# Side-chain substitutions in a nanobody against Csm2

The target is the CRISPR system Cms protein Csm2 from Eubacteriales.

Target sequence: MILTNENYLKEAEKVIDNLCKDKRTGKQLYAPKITTTKLRKILSMVSEIYSDASRLREEKLDTEMKSRLQYLKLHIIYEEGREAVVKEFVEESKLTAALDEVKDSKSQLINFCHYVEALVAYRKFKGNDK

Starting nanobody, numbered sequentially along the chain: QVQLVESGGGLVRTGGSLRLSCAASGSGFSGQLTKWYRQAPGLQREWIATILSRDLKKYASSVEGRFTGSRENEETVYLYLNNLEPEDTAVYYCEVDIFLRQQDYWGQGTQVTVSS

Co-folded model of the target and the binder:
Amino acid sequence: MILTNENYLKEAEKVIDNLCKDKRTGKQLYAPKITTTKLRKILSMVSEIYSDASRLREEKLDTEMKSRLQYLKLHIIYEEGREAVVKEFVEESKLTAALDEVKDSKSQLINFCHYVEALVAYRKFKGNDK
Amino acid sequence: QVQLVESGGGLVRTGGSLRLSCAASGSGFSGQLTKWYRQAPGLQREWIATILSRDLKKYASSVEGRFTGSRENEETVYLYLNNLEPEDTAVYYCEVDIFLRQQDYWGQGTQVTVSS
């Protein structure tokens, strides 16, 4: 999944709207089952990465940042295995695919972080985010 | 450090209007979701509005059609209170969610008093 500075908002809105449907029953939900509490560690890691990436001057990511992205990916995979609602969120958002497309590009990393931020914004807008 | 300041409250007659302001500075991530609440004496705090963007806003039924939220910029949201009634008398609070920090920030509140 390739994010741009023009599409990340629309992609995030679509994901959150799709998560308002119960896949098993097809029923419309008032809010997604996933909560930002369930995503807490992932969001914390993205927040730290975004803060540090915003201060980088070079467009090519260094080895340290690329290692941090691999560790983030490992943690996402771990949480998918532990929590079914996290798995549904990661699959619908294509979060790991979006992360893979960052490769070594600072601008793509910023787009990824904005996408995560947009996902959280739309999730919180739906309400009932415990 | 995030600093959150509400302003714009005051005394107004029935049918009058006020503009409340919620300004959040120093966030690192700008406040991206602003919620408005109010609390009348002896009552529980009541949610009244959620403002994400120009196009994504929602309101409690008690104020819909009379109150309108507007994001001025990344730091500032306004709440326009129109056709005010004595029942709207309350302390009004804004809450700013900074999405990736998992923290809610609250202002100290601004008093709105509506007289007959």

All structures and outcomes below are predictions from a structural model, plausible but not verified by measurement.

## 1. F29V + K58M

F29V + K58M is computed to be strongly unfavorable relative to the starting design. In that design, binder Phe29 in CDR1 rests against target Tyr50, while binder Lys58 in CDR2 lies along target Phe125 and hydrogen-bonds to the backbone of Phe125 and Lys126. Methionine cannot donate those bonds, a possible cause, but the candidate has no reliable pose to inspect.

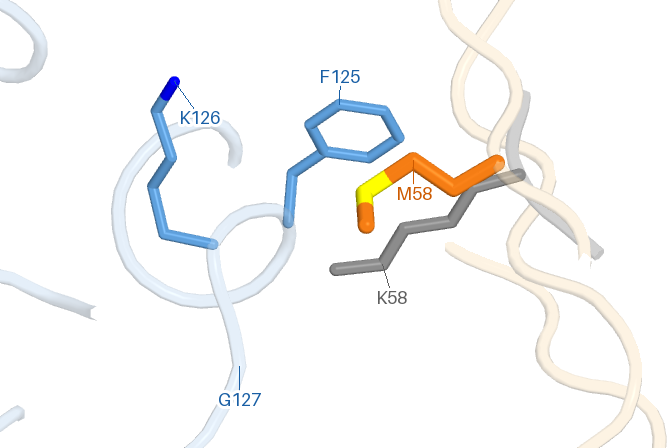
K58M near target Phe125, Lys126 and Gly127, with the old side chain gray, the new one orange and target residues blue. The close-ups each come from a single predicted structure, whose polar contacts are dashed; the text goes by what most predictions agree on, which may be fewer bonds.

## 2. L33V + F99H

With L33V + F99H, the nanobody is predicted to bind much more weakly. Binder Leu33 originally meets target Lys124 and Phe125, and Phe99 in CDR3 covers target Glu117, Val120, Ala121 and Lys124. The new contacts are uncertain, but a shorter valine or a more polar histidine may cover this helical surface poorly.

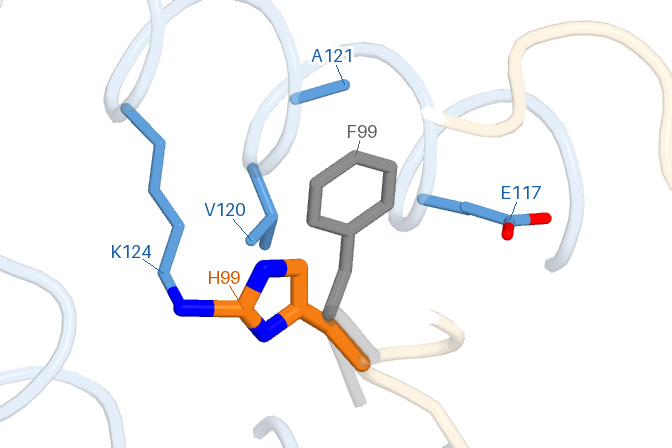
F99H beside target Glu117, Val120, Ala121 and Lys124.

## 3. D97I + L100V

The CDR3 pair D97I + L100V is predicted to be very harmful. Isoleucine cannot keep the salt bridge from binder Asp97 to target Lys124, and valine has less reach than binder Leu100, which touches target Leu43 and Ser47. Either loss could matter, and the candidate cannot be placed with confidence.

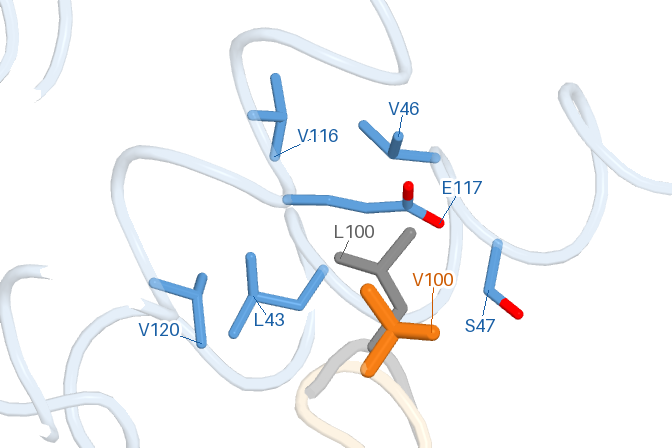
L100V among target Leu43, Val46, Ser47, Val116, Glu117 and Val120.

## 4. F29H + D97R

F29H + D97R is computed to be highly unfavorable, so the starting design remains the running best. Histidine replaces the ring that meets target Tyr50, and arginine puts a positive charge where aspartate pairs with target Lys124. Repulsion is a reasonable inference, although no dependable pose emerges.

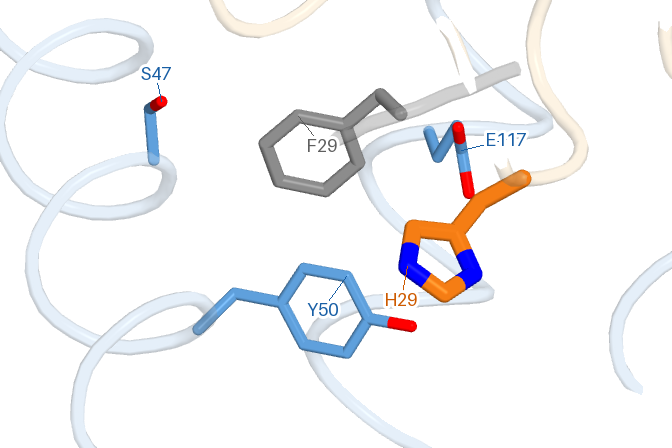
F29H, overlaid on the earlier design's pose, with target Ser47, Tyr50 and Glu117.

## 5. F99I

The F99I candidate is predicted to bind much more tightly and becomes the running best. Isoleucine keeps the ring's contacts with target Glu117, Val120, Ala121 and Lys124. Next door, binder Leu100 gains a backbone hydrogen bond to target Ser47 and packing against Tyr50 and Glu117. The smaller, still nonpolar side chain probably lets CDR3 settle more closely against the helices.

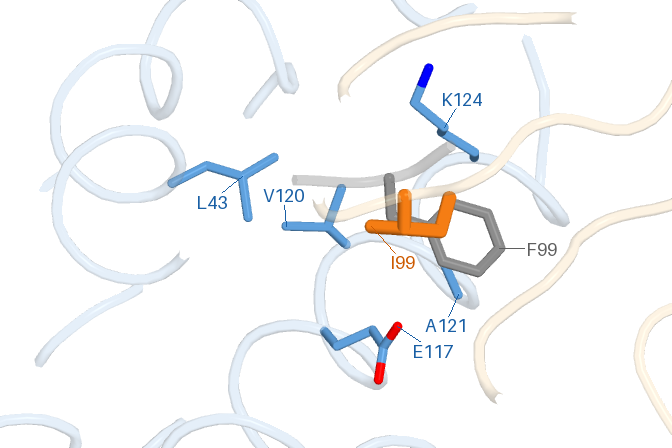
F99I with target Leu43, Glu117, Val120, Ala121 and Lys124.

## 6. F29E

F29E is predicted to be harmless but brings no gain, and it is not kept. Glutamate only grazes target Tyr50, against which phenylalanine packs. That aromatic contact appears dispensable, at least now that binder Leu100 also reaches the tyrosine.

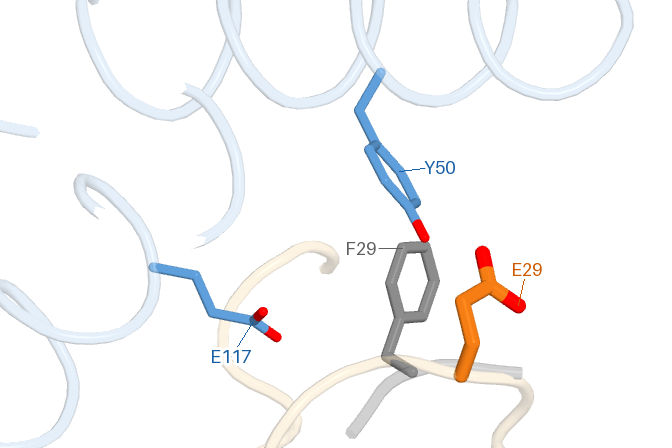
F29E near target Tyr50 and Glu117.

## 7. G31S + L100I

G31S + L100I is computed to be about neutral, leaving the running best unchanged. Binder Ser31 retains glycine's backbone hydrogen bond to target Glu117 and adds packing there. Binder Ile100 holds on to target Ser47 and Glu117 but loses Tyr50, while binder Ile99 loses target Lys124. Small gains and losses may cancel.

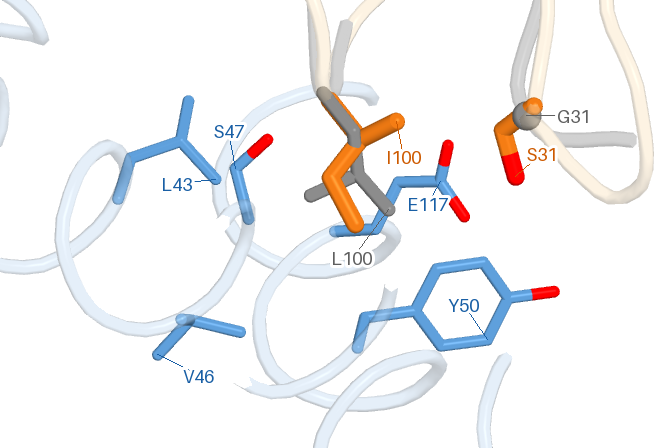
G31S + L100I with target Leu43, Val46, Ser47, Tyr50 and Glu117.

## 8. T50I

T50I leaves predicted binding essentially unchanged and is not carried forward. Either side chain at this CDR2 position sits against target Phe125, suggesting that the threonine hydroxyl is not essential. Elsewhere, new packing against target Leu43 and Cys113 accompanies lost hydrogen bonds to Glu117 and Ser44.

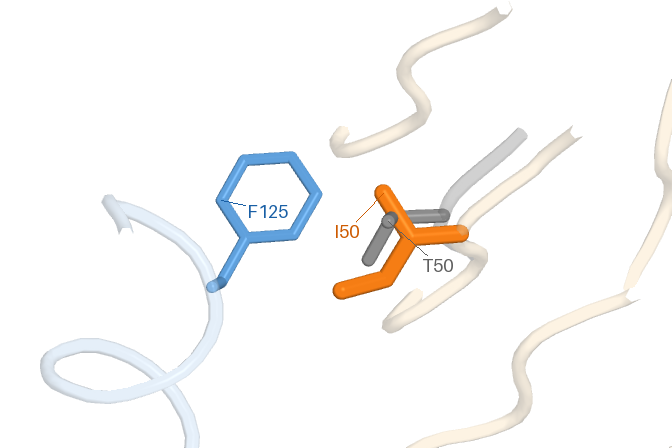
T50I beside target Phe125.

## 9. G31R + K57V

G31R + K57V is computed to be favorable, and both substitutions enter the running best. Binder Arg31 preserves the backbone hydrogen bond to target Glu117 and adds packing against Glu117 and Ala121. Binder position 57 scarcely reaches target Phe125 as either lysine or valine. The added CDR1 contact is the more visible explanation, though neither substitution is tested alone.

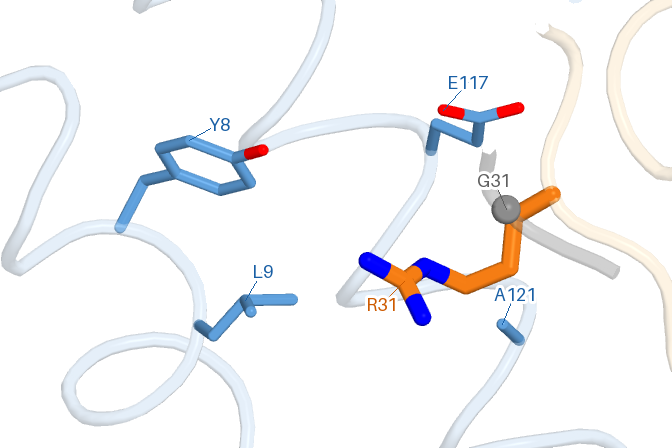
G31R with target Tyr8, Leu9, Glu117 and Ala121.

## 10. L56R + V57Y

The candidate carrying L56R + V57Y is predicted to bind more weakly and is set aside. Binder Leu56 lies against target Tyr122 and Phe125; arginine keeps Phe125 but trades Tyr122 for a salt bridge with target Glu13. Binder Tyr57 remains peripheral. The new ion pair may not repay the lost nonpolar packing and the cost of drawing charges out of water.

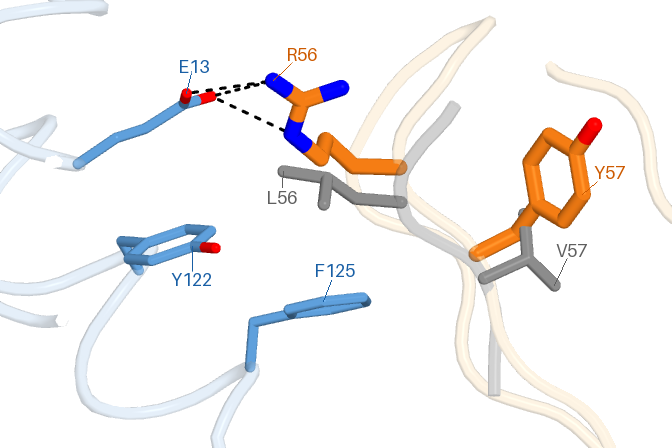
L56R + V57Y near target Glu13, Tyr122 and Phe125.

## 11. L52N + R101Q

L52N + R101Q is predicted to be helpful and gives the new running best. Binder Asn52 keeps only target Phe125, whereas leucine also touches Ala121 and Tyr122. Binder position 101 has no lasting target contact before or after.

Meanwhile, binder Arg31 exchanges its backbone hydrogen bond to target Glu117 for a salt bridge and settles against target Tyr8 and His114. This rearrangement may outweigh the losses, which include the hydrogen bond from binder Ser30 to target Glu117, but it cannot be assigned to either substitution.

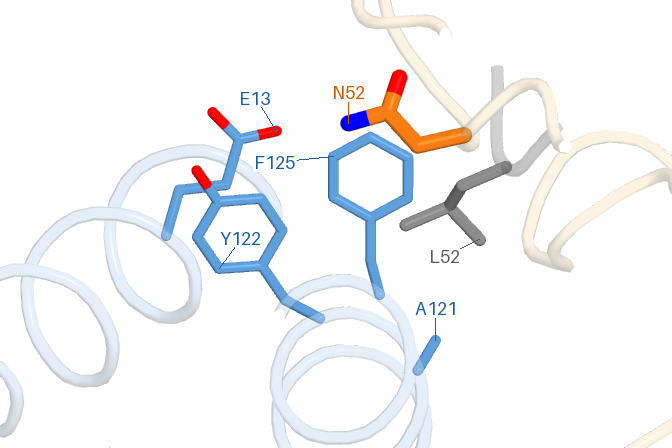
L52N with target Glu13, Ala121, Tyr122 and Phe125.

## 12. L33I + R54D

L33I + R54D is computed to be strongly unfavorable and is dropped. Binder Arg54 in CDR2 forms a salt bridge with target Glu13, whereas aspartate hydrogen-bonds to target Tyr122 instead. Binder Ile33 keeps target Lys124 but shifts from Phe125 to Ala121. Charge reversal near the glutamate is a likely cost, and the altered packing may add to it.

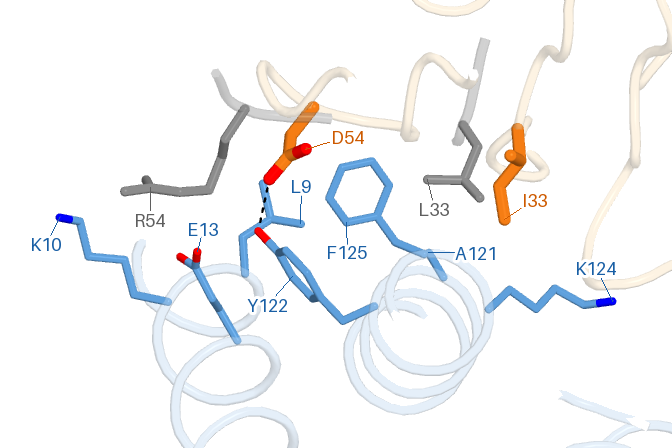
L33I + R54D with target residues including Glu13, Ala121, Tyr122, Lys124 and Phe125.

## 13. S53R + R54F

For S53R + R54F, much weaker binding is predicted, and the running best stands. Binder Ser53 only brushes target Leu9, so the room available for arginine is unclear. Phenylalanine at binder position 54 cannot form the salt bridge to target Glu13. Without a trustworthy pose, that explanation remains tentative.

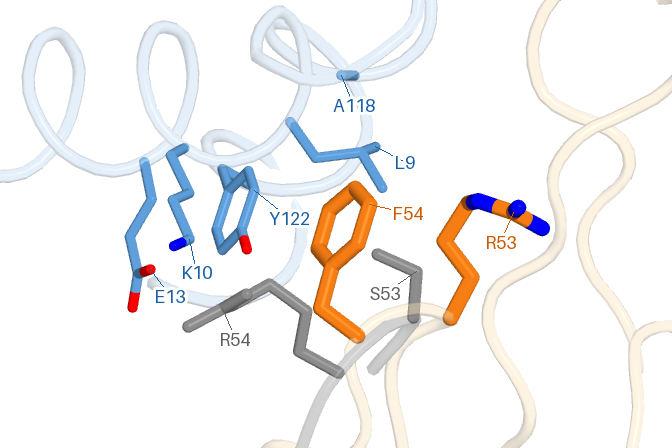
S53R + R54F near target Leu9, Lys10, Glu13, Ala118 and Tyr122.

## 14. R31L + R54Q

R31L + R54Q is predicted to be very harmful and is not retained. Binder Leu31 touches target Tyr8 and Leu9 but gives up arginine's hydrogen bond to His114 and salt bridge to Glu117. Binder Gln54 still reaches target Glu13, through a hydrogen bond in place of a salt bridge. Together, these changes suggest that the target's glutamates prefer positively charged partners.

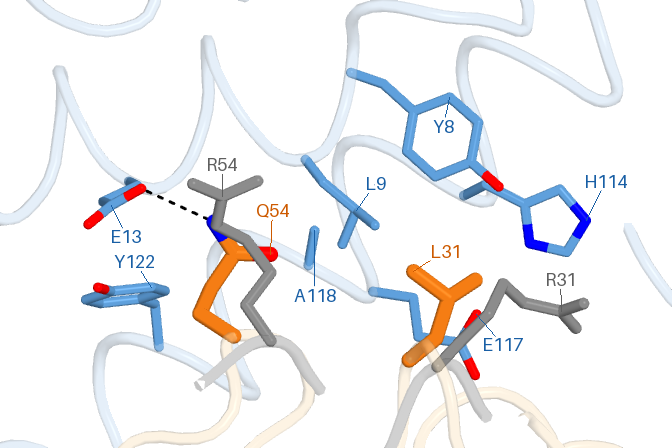
R31L + R54Q with target residues including Tyr8, Leu9, Glu13, His114 and Glu117.

## 15. L100Y

L100Y is computed to be highly unfavorable, so leucine stays. Tyrosine preserves the backbone hydrogen bond to target Ser47 and the packing against Tyr50, Cys113 and Glu117. It also reaches target Leu43, Val46 and Val116 and hydrogen-bonds to the backbone of Cys113 and Glu117.

These richer contacts do not explain the result. The bulky ring may disturb neighboring CDR1, since binder Arg31 loses its packing against target His114 and binder Gln32 its hydrogen bond to target Glu117.

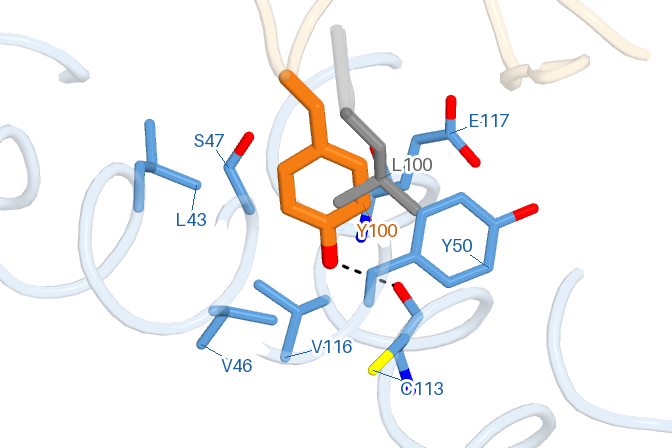
L100Y among target Leu43, Val46, Ser47, Tyr50, Cys113, Val116 and Glu117.

## What Csm2 asks of a binder

The best design overall is candidate 11, which carries G31R + L52N + K57V + F99I + R101Q and is predicted to bind much more tightly than the starting nanobody.

Final sequence: QVQLVESGGGLVRTGGSLRLSCAASGSGFSRQLTKWYRQAPGLQREWIATINSRDLVKYASSVEGRFTGSRENEETVYLYLNNLEPEDTAVYYCEVDIILQQQDYWGQGTQVTVSS

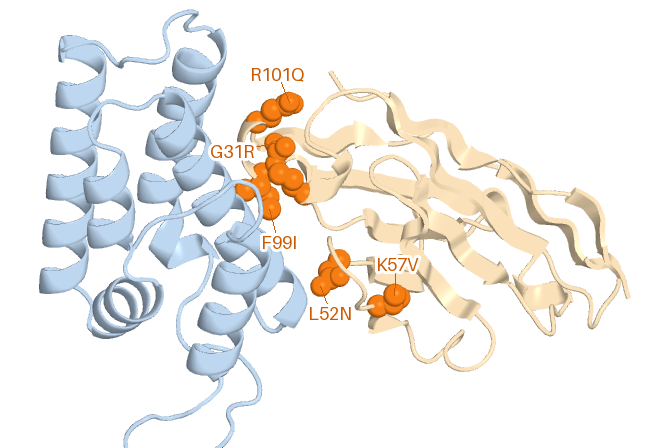
The final complex, with the target pale blue, the binder pale orange and side chains that differ from the start as orange spheres.

The predictions favor medium-sized aliphatic side chains in CDR3. The clearest case is binder Ile99, against target Leu43, Glu117, Val120 and Ala121. Beside it, binder Leu100 packs against target Tyr50 and hydrogen-bonds through its backbone to Ser47. A second patch forms around target Phe125, which meets binder Leu33, Thr50, Asn52, Leu56 and Lys58, the lysine also donating hydrogen bonds to the target backbone.

Around this packing, the predictions favor complementary charges: binder Arg31, Arg54 and Asp97 pair with target Glu117, Glu13 and Lys124, respectively. Their individual worth is inferred from paired substitutions. Binder positions 29 and 50 appear more permissive, accepting glutamate and isoleucine, respectively, once Ile99 is present.

The predictions argue against removing or reversing the paired charges, and against aromatic bulk at binder positions 99 and 100, even when a larger side chain touches more of the target.